# Mutating a minibinder against horse CD2

The starting design was a 66-residue minibinder that sat against an edge of the Ig-like V-type domain of the horse (Equus caballus) T-cell surface antigen CD2.

Target sequence: KKNITILGALERDINLDIPAFQMSEHVEDIQWSKGKTKIAKFKNGSMTFQKDKTYEVLKNGTLKIKHLERIHEGTYKVDAYDSDGKNVLEETFHLSLLE

Starting binder: SEVKMRSIRKSRVGGLVRVVMEFEDEYGEKVLVVMEPDPEEMLRQVRKHLRKIGVKDVEKYVRKLQ

Modelled complex:
């Protein structure tokens, strides 16, 4: 499992994805968290939970953070589940701001 | 331990230059992504972080982005 670090610019939008990340047709449920806090959930093609408007889950499962600020730094986790509720993808992202 | 670079590549994403660096160290496979709107600042950040993780011939890899 790869450790992924994203370095982004202050006040810009940023995407948390990996180059090889692919949304499988078997994935029904996507959950994004920051630390222990759930920030977004995507189920059956639509977002069912969003902690605030800065977080958007794209069709391919990517988390977009709009207008990046220092408070967005931290550890993010994506979990994807199939129709049986099995966790079929787990990735961790470390987000820091460029200096 | 020695860091092994596996790939480095550049692309554009909505007005930003994105560089994806894949490497392996003693703890396994790692990915470092830099997203920066200014190409010269992007190169500075790439050099900084490649040196930080212990890559030796940094300029060899930076040349691939130019």
């Amino acid at each position: 499992k790869k450790n992924i670090t994203i370095l982004g610019a202050l006040e810009r939008d940023i995407n948390l994805d990996i180059p090889a990340f692919q949304m499988s047709e078997h994935v029904e449920d996507i959950q994004w968290s920051k630390g222990k806090t759930k920030i977004a959930k995507f189920k059956n093609g639509s977002m069912t939970f969003q902690k605030d408007k800065t977080y958007e889950v794209l069709k391919n499962g990517t988390l977009k953070i709009k207008h990046l600020e220092r408070i967005h730094e931290g550890t993010y986790k994506v979990d994807a589940y199939d129709s049986d509720g099995k966790n079929v993808l787990e990735e961790t992202f470390h987000l820091s701001l460029l200096e | 331990s020695e860091v092994k670079m596996r790939s480095i590549r550049k692309s554009r994403v909505g007005g930003l230059v994105r560089v994806v660096m894949e490497f392996e160290d003693e703890y396994g496979e790692k990915v470092l992504v830099v997203m920066e709107p200014d190409p010269e600042e992007m190169l500075r950040q790439v050099r900084k972080h490649l040196r930080k993780i212990g890559v030796k011939d940094v300029e060899k890899y930076v040349r691939k982005l130019q």

The binder's third strand paired with the target's first, with backbone hydrogen bonds running from binder E29, V31, V33 and M35 to target N3, T5 and L7. On the binder's second strand, R18 and E22 formed salt bridges with target D17 and K2, while its helix lay against target L7, L98 and E99.

All structures and binding outcomes here were computed, and none was checked by experiment. Each mutant was compared with its parent, the best design up to that point.

## E to L at position 29

Changing E to L at position 29 was predicted to destabilize the complex. This third-strand glutamate had rested against target K2 and hydrogen bonded through its backbone to N3. The mutant could not be placed reliably, so any explanation is an inference, but leucine may have been too greasy for these polar neighbours.

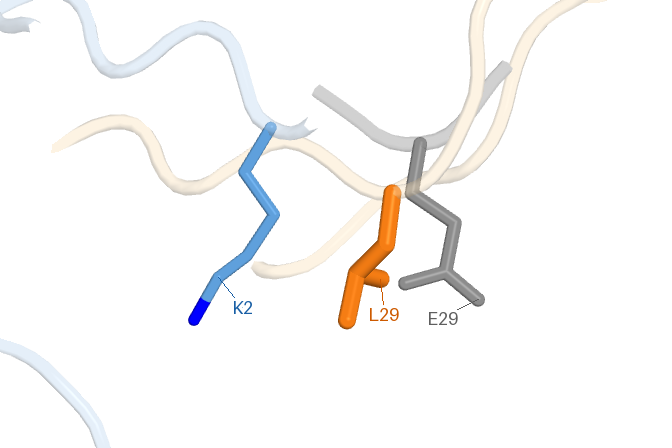
E to L at position 29 beside target K2, with the old side chain gray, the new one orange and the target blue. Throughout, dashed lines are the polar contacts of just the one model drawn; the text counts only contacts that most of the models share.

## E to R at position 29, V to I at position 33

The mutant combining E to R at position 29 with V to I at position 33 scored below the parent, and its binding mode was uncertain. Arginine might have repelled target K2, or isoleucine might have crowded target I6, where the valine had fitted. The two effects could not be separated.

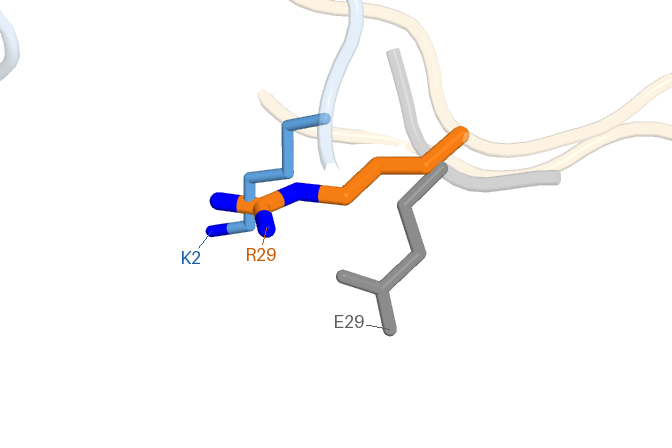
E to R at position 29 near target K2, with the mutant laid onto the parent's pose.

## E to Y at position 22, Q to R at position 45

For E to Y at position 22 with Q to R at position 45, the predicted effect was negative. Tyrosine removed the charge that had paired with target K2. In the helix, arginine replaced a glutamine that had leaned on target L98 and hydrogen bonded to the backbone of E99. No dependable structure emerged to show which mattered.

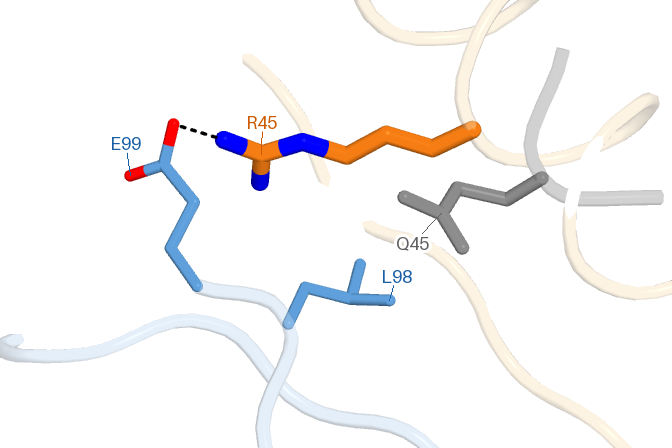
Q to R at position 45, with target L98 and E99.

## E to D at position 22, M to D at position 35

With E to D at position 22 and M to D at position 35, the design was predicted to bind worse. Its placement was unresolved. The shorter acid at 22 may have struggled to reach target K2, while the one at 35 put a charge where methionine had made a hydrophobic contact with target I14.

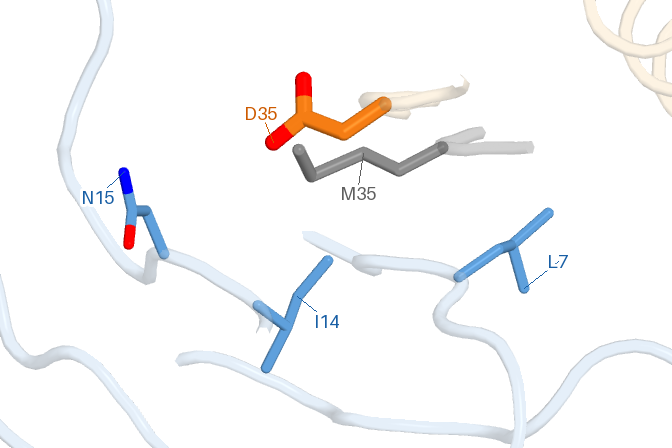
M to D at position 35 among target L7, I14 and N15.

## K to Y at position 48

Changing K to Y at position 48 was predicted to stabilize the complex greatly, and this mutant became the parent. Local contacts did not explain the gain, since both side chains at this helix position only grazed target E99. The new interactions were elsewhere: binder V13 made a backbone hydrogen bond to target N15, and binder L16 settled against target D13 and I14. The tyrosine may therefore have acted indirectly, by altering how the binder was seated.

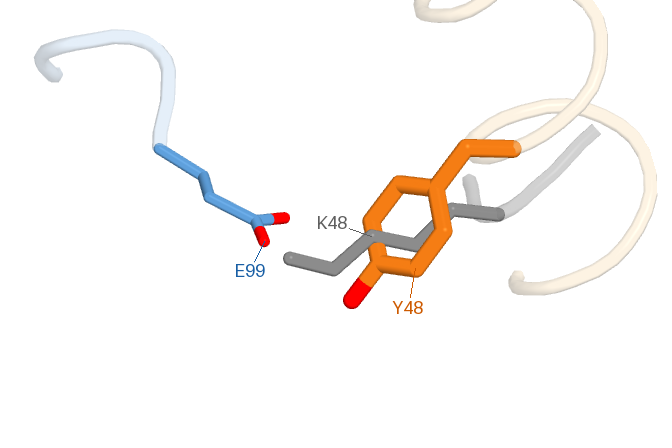
K to Y at position 48, with target E99.

## R to K at position 18, E to F at position 22

Together, R to K at position 18 and E to F at position 22 scored far below the new parent and left no clear binding mode. Both second-strand salt bridges were at stake. Lysine kept a positive charge for target D17 but lacked arginine's reach and forked tip, and phenylalanine offered target K2 no countercharge.

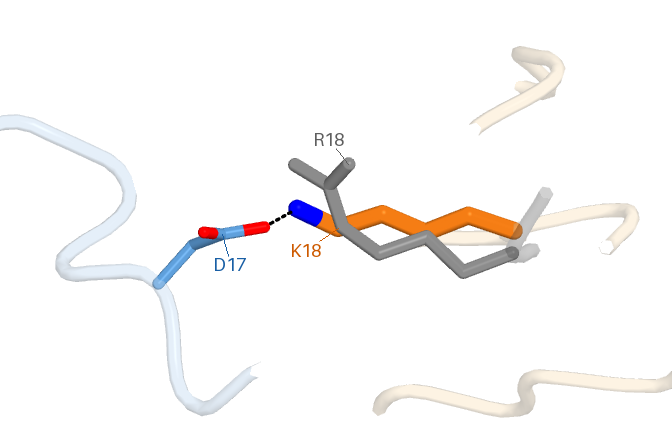
R to K at position 18 opposite target D17.

## E to D at position 22, H to Y at position 49

The predicted effect of E to D at position 22 plus H to Y at position 49 was strongly negative. The acid facing target K2 became shorter, and the helix side chain lying on target L7 became larger. Poor reach or crowding could have been responsible, but the modelled complex was too uncertain to tell.

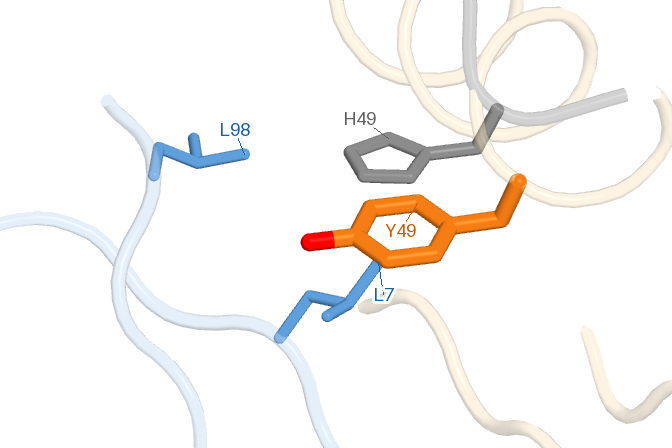
H to Y at position 49, with target L7 and L98.

## K to A at position 30, E to D at position 36

A mutant carrying K to A at position 30 and E to D at position 36 was predicted to bind much worse. Binder K30 had lain against target N3, whereas E36, in the loop after the third strand, had only brushed target A9 and L98. Trimming the lysine removed the more substantial contact, though with no trustworthy structure neither mutation could be singled out.

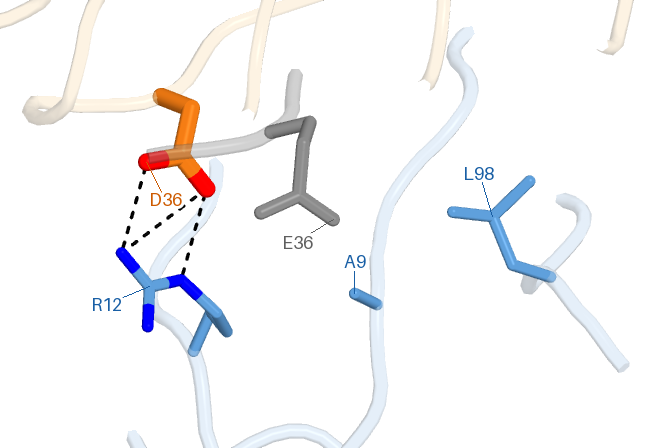
E to D at position 36 near target A9, R12 and L98.

## R to V at position 18

On its own, R to V at position 18 was predicted to destabilize the complex severely. Arginine had both rested on target D17 and paired with its charge, and a short, neutral valine was poorly equipped for either job. The binder no longer docked convincingly, which suggested that this salt bridge helped anchor it.

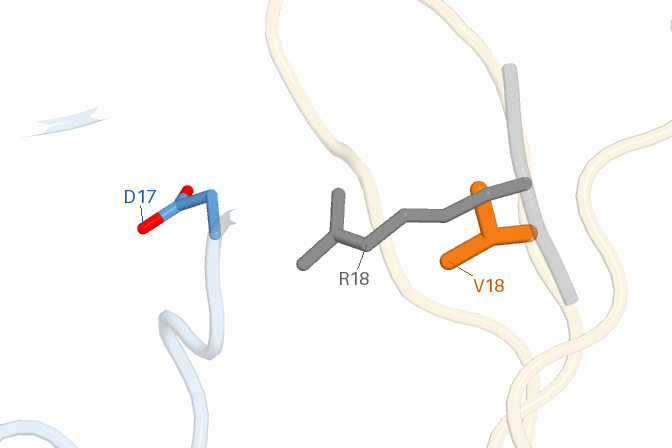
R to V at position 18, with target D17.

## E to F at position 22

The single mutation E to F at position 22 scored far below the parent. It removed the acid that bridged to target K2 and left the binding mode undefined, so an aromatic ring was apparently no substitute for the charge. This mutation alone could thus have accounted for the earlier double mutant containing it, leaving lysine at 18 an open question.

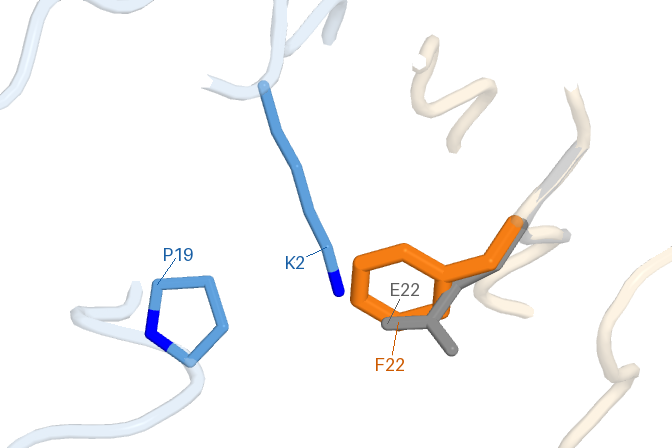
E to F at position 22 near target K2 and P19, with the mutant superposed on the parent's pose.

## V to T at position 33

Swapping V to T at position 33 had a large negative predicted effect. Valine had sat in the middle of the paired strand, its backbone bonded to target T5 and L7 and its side chain against I6. Threonine has nearly the same shape, yet gave no reliable complex. Its hydroxyl probably fitted poorly against the hydrophobic isoleucine.

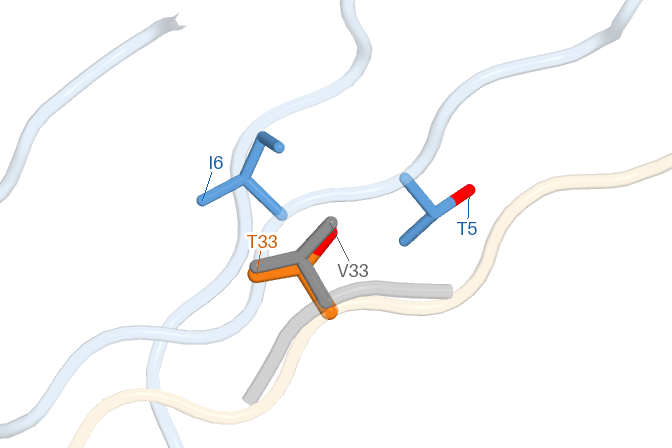
V to T at position 33 beside target T5 and I6, with the mutant laid onto the parent's pose.

## Q to F at position 45

With Q to F at position 45, the design was predicted to bind far worse. In this parent, the helix glutamine had contacted target L98. Phenylalanine might seem a natural partner for leucine, but the mutant found no convincing placement, perhaps because the rigid ring needed more room than the site allowed.

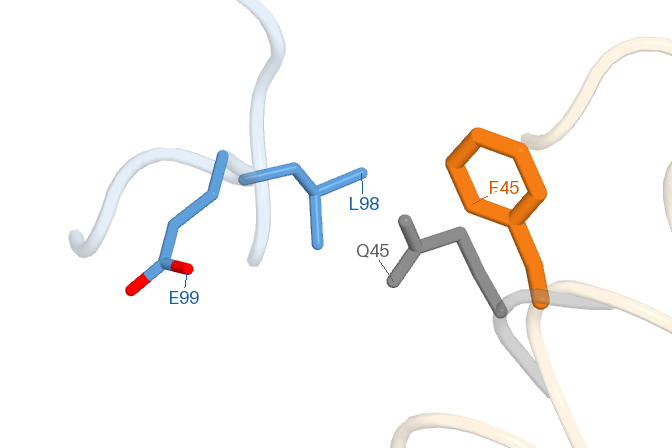
Q to F at position 45 next to target L98 and E99.

## V to T at position 13, L to R at position 32

Combining V to T at position 13 with L to R at position 32 scored about level with the parent, which was retained. The interface nevertheless rearranged. Binder T13, on the first strand, lost valine's contacts with target N15 and D17, and binder L16 left target D13 and I14.

The third strand also slid by one residue, so that binder K30, R32 and V34 made the backbone bonds to target N3 and T5. Where leucine had covered target T5 and L7, arginine now lay against the like-charged K2. Gains and losses appeared to cancel.

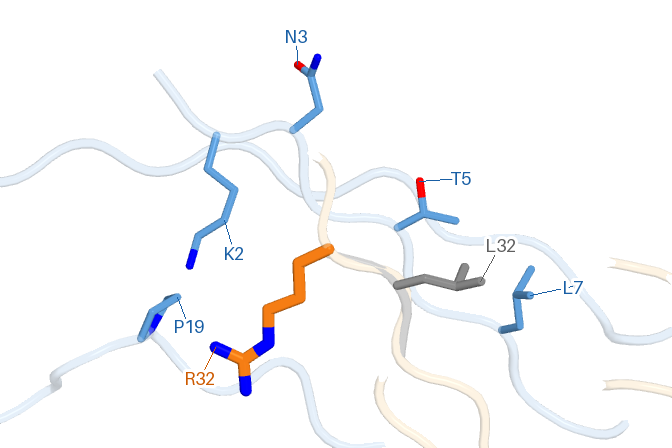
L to R at position 32, with target K2, N3, T5, L7 and P19.

## K to L at position 30

Mutating K to L at position 30 was predicted to destabilize the complex markedly, and no well-defined arrangement remained. As with the earlier alanine, a shorter nonpolar group replaced the lysine beside target N3. The position may have needed a long, flexible side chain with a polar end.

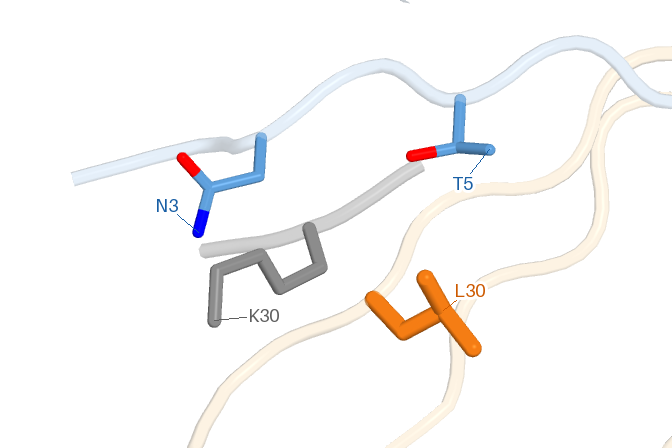
K to L at position 30 alongside target N3 and T5.

## L to Y at position 16

The L to Y mutation at position 16 scored far below the parent. This second-strand leucine had nestled against target D13, I14 and N15. Tyrosine may have been too long for that spot, although the mutant's position was too doubtful to establish a clash.

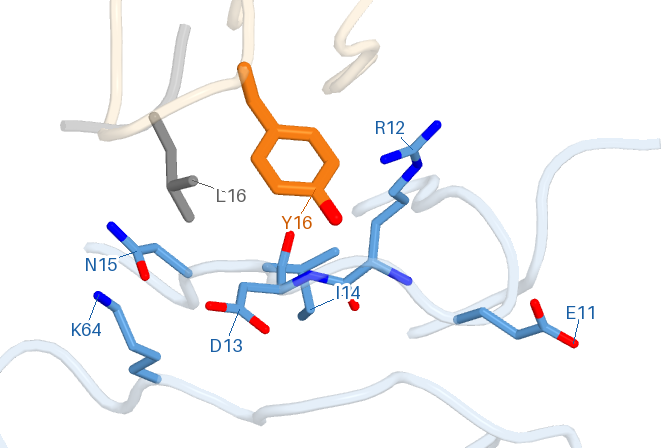
L to Y at position 16, overlaid on the parent's pose, with target E11, R12, D13, I14, N15 and K64.

## E to Q at position 29

With E to Q at position 29, the design was predicted to bind better, and it became the parent, with Y48 still in place. Glutamine gave up the backbone bond to target N3 and only skimmed that residue. The strand pairing moved along by one position: binder K30 and L32 bonded to target N3, L32 met target I4, and binder V34 paired with target T5 and L7. Binder V13 lost its bond to target N15, and L16 lost target D13 and I14.

Removing the charge may have released position 29 from target K2 and allowed the slide. That cannot be the whole explanation, since leucine had also removed it and scored lower, albeit in an earlier parent.

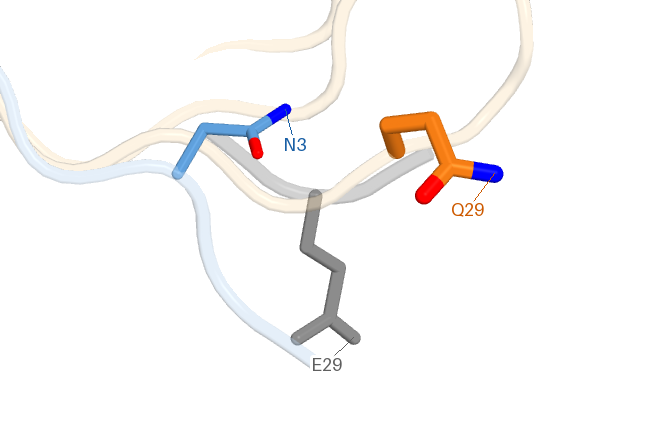
E to Q at position 29 near target N3, with the old binder laid onto the new pose.

## V to I at position 31

The predicted effect of V to I at position 31 was negative. After the slide, valine had only glancing contact with target K2 and N3, and isoleucine just grazed N3. Such small differences did not explain the drop.

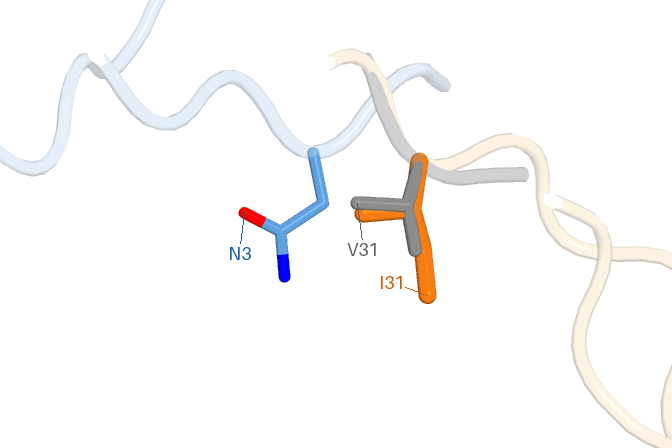
V to I at position 31, with target N3.

## V to W at position 34

Changing V to W at position 34 was predicted to destabilize the complex greatly. Binder V34 had inherited the role of V33, bonding to the backbone of target T5 and L7 and sitting against I6. The mutant had no credible docked structure, plausibly because tryptophan's bulk kept the strands apart.

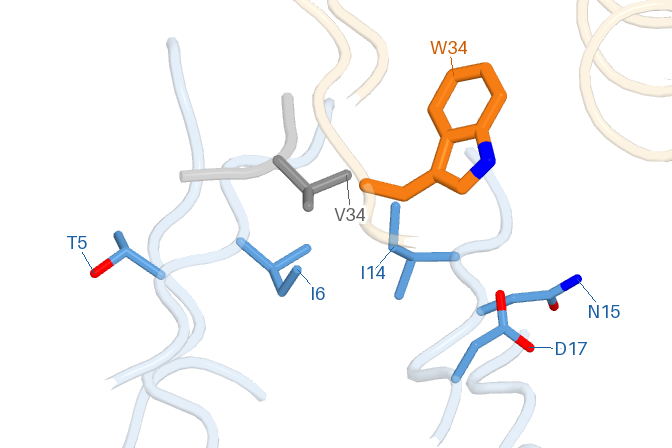
V to W at position 34 amid target T5, I6, I14, N15 and D17.

## D to E at position 38, Y to K at position 48

The mutant with D to E at position 38 and Y to K at position 48 scored above the parent, and both mutations were kept. The longer loop acid preserved the salt bridge that aspartate had made with target R12. The restored lysine lightly touched target E99, where tyrosine had no longer held any steady contact.

Elsewhere, binder L16 came against target R12, and binder Q29 rested on target N3 and hydrogen bonded to the backbone of K1, while binder V33 lost touch with target L7. Glutamate's extra reach may have eased the fit, but neither mutation was tested alone in this parent.

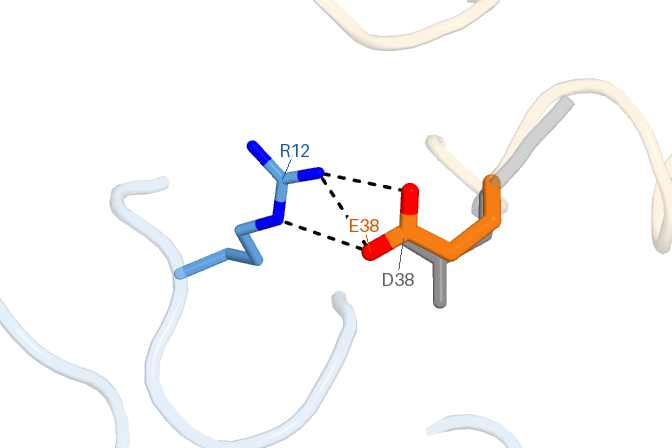
D to E at position 38 facing target R12.

## The resulting design

That last mutant was the best overall, with a confidently modelled interface, and it was predicted to bind far better than the start. Because position 48 had reverted, only E to Q at position 29 and D to E at position 38 remained.

Final binder: SEVKMRSIRKSRVGGLVRVVMEFEDEYGQKVLVVMEPEPEEMLRQVRKHLRKIGVKDVEKYVRKLQ

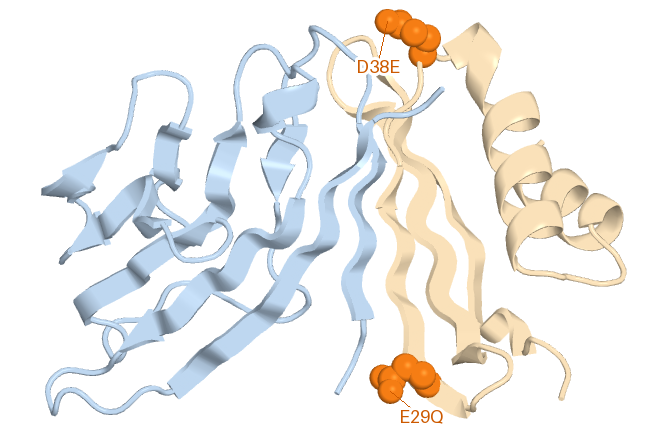
The whole final complex, with the target pale blue, the binder pale orange and the side chains that differ from the start as orange spheres.

## What this target wants from a binder

The predictions favored a binder strand paired with target N3, T5 and L7, finally through the backbones of K30, L32, V34 and E36. Modest hydrophobic side chains suited its middle, with binder L32 on target I4 and V34 on I6. In either alignment, replacing the valine facing I6 was very costly, once with a polar group and once with a bulky one.

Around that strand, they favored complementary charges: binder R18 for target D17, E22 for K2 and E38 for R12. Binder L16 also lay against R12. Glutamine suited binder positions 29 and 45, where it could hydrogen bond to the target's backbone at K1 and E99, and binder R44 reached the E99 backbone too.

The predictions argued against aromatic rings at binder positions 16, 22, 34 and 45, and against trading the polar residues at 18, 29 and 30 for hydrophobic ones. Most of those mutations were tested before the strand slid, so they are best applied by asking which target residue a side chain faces.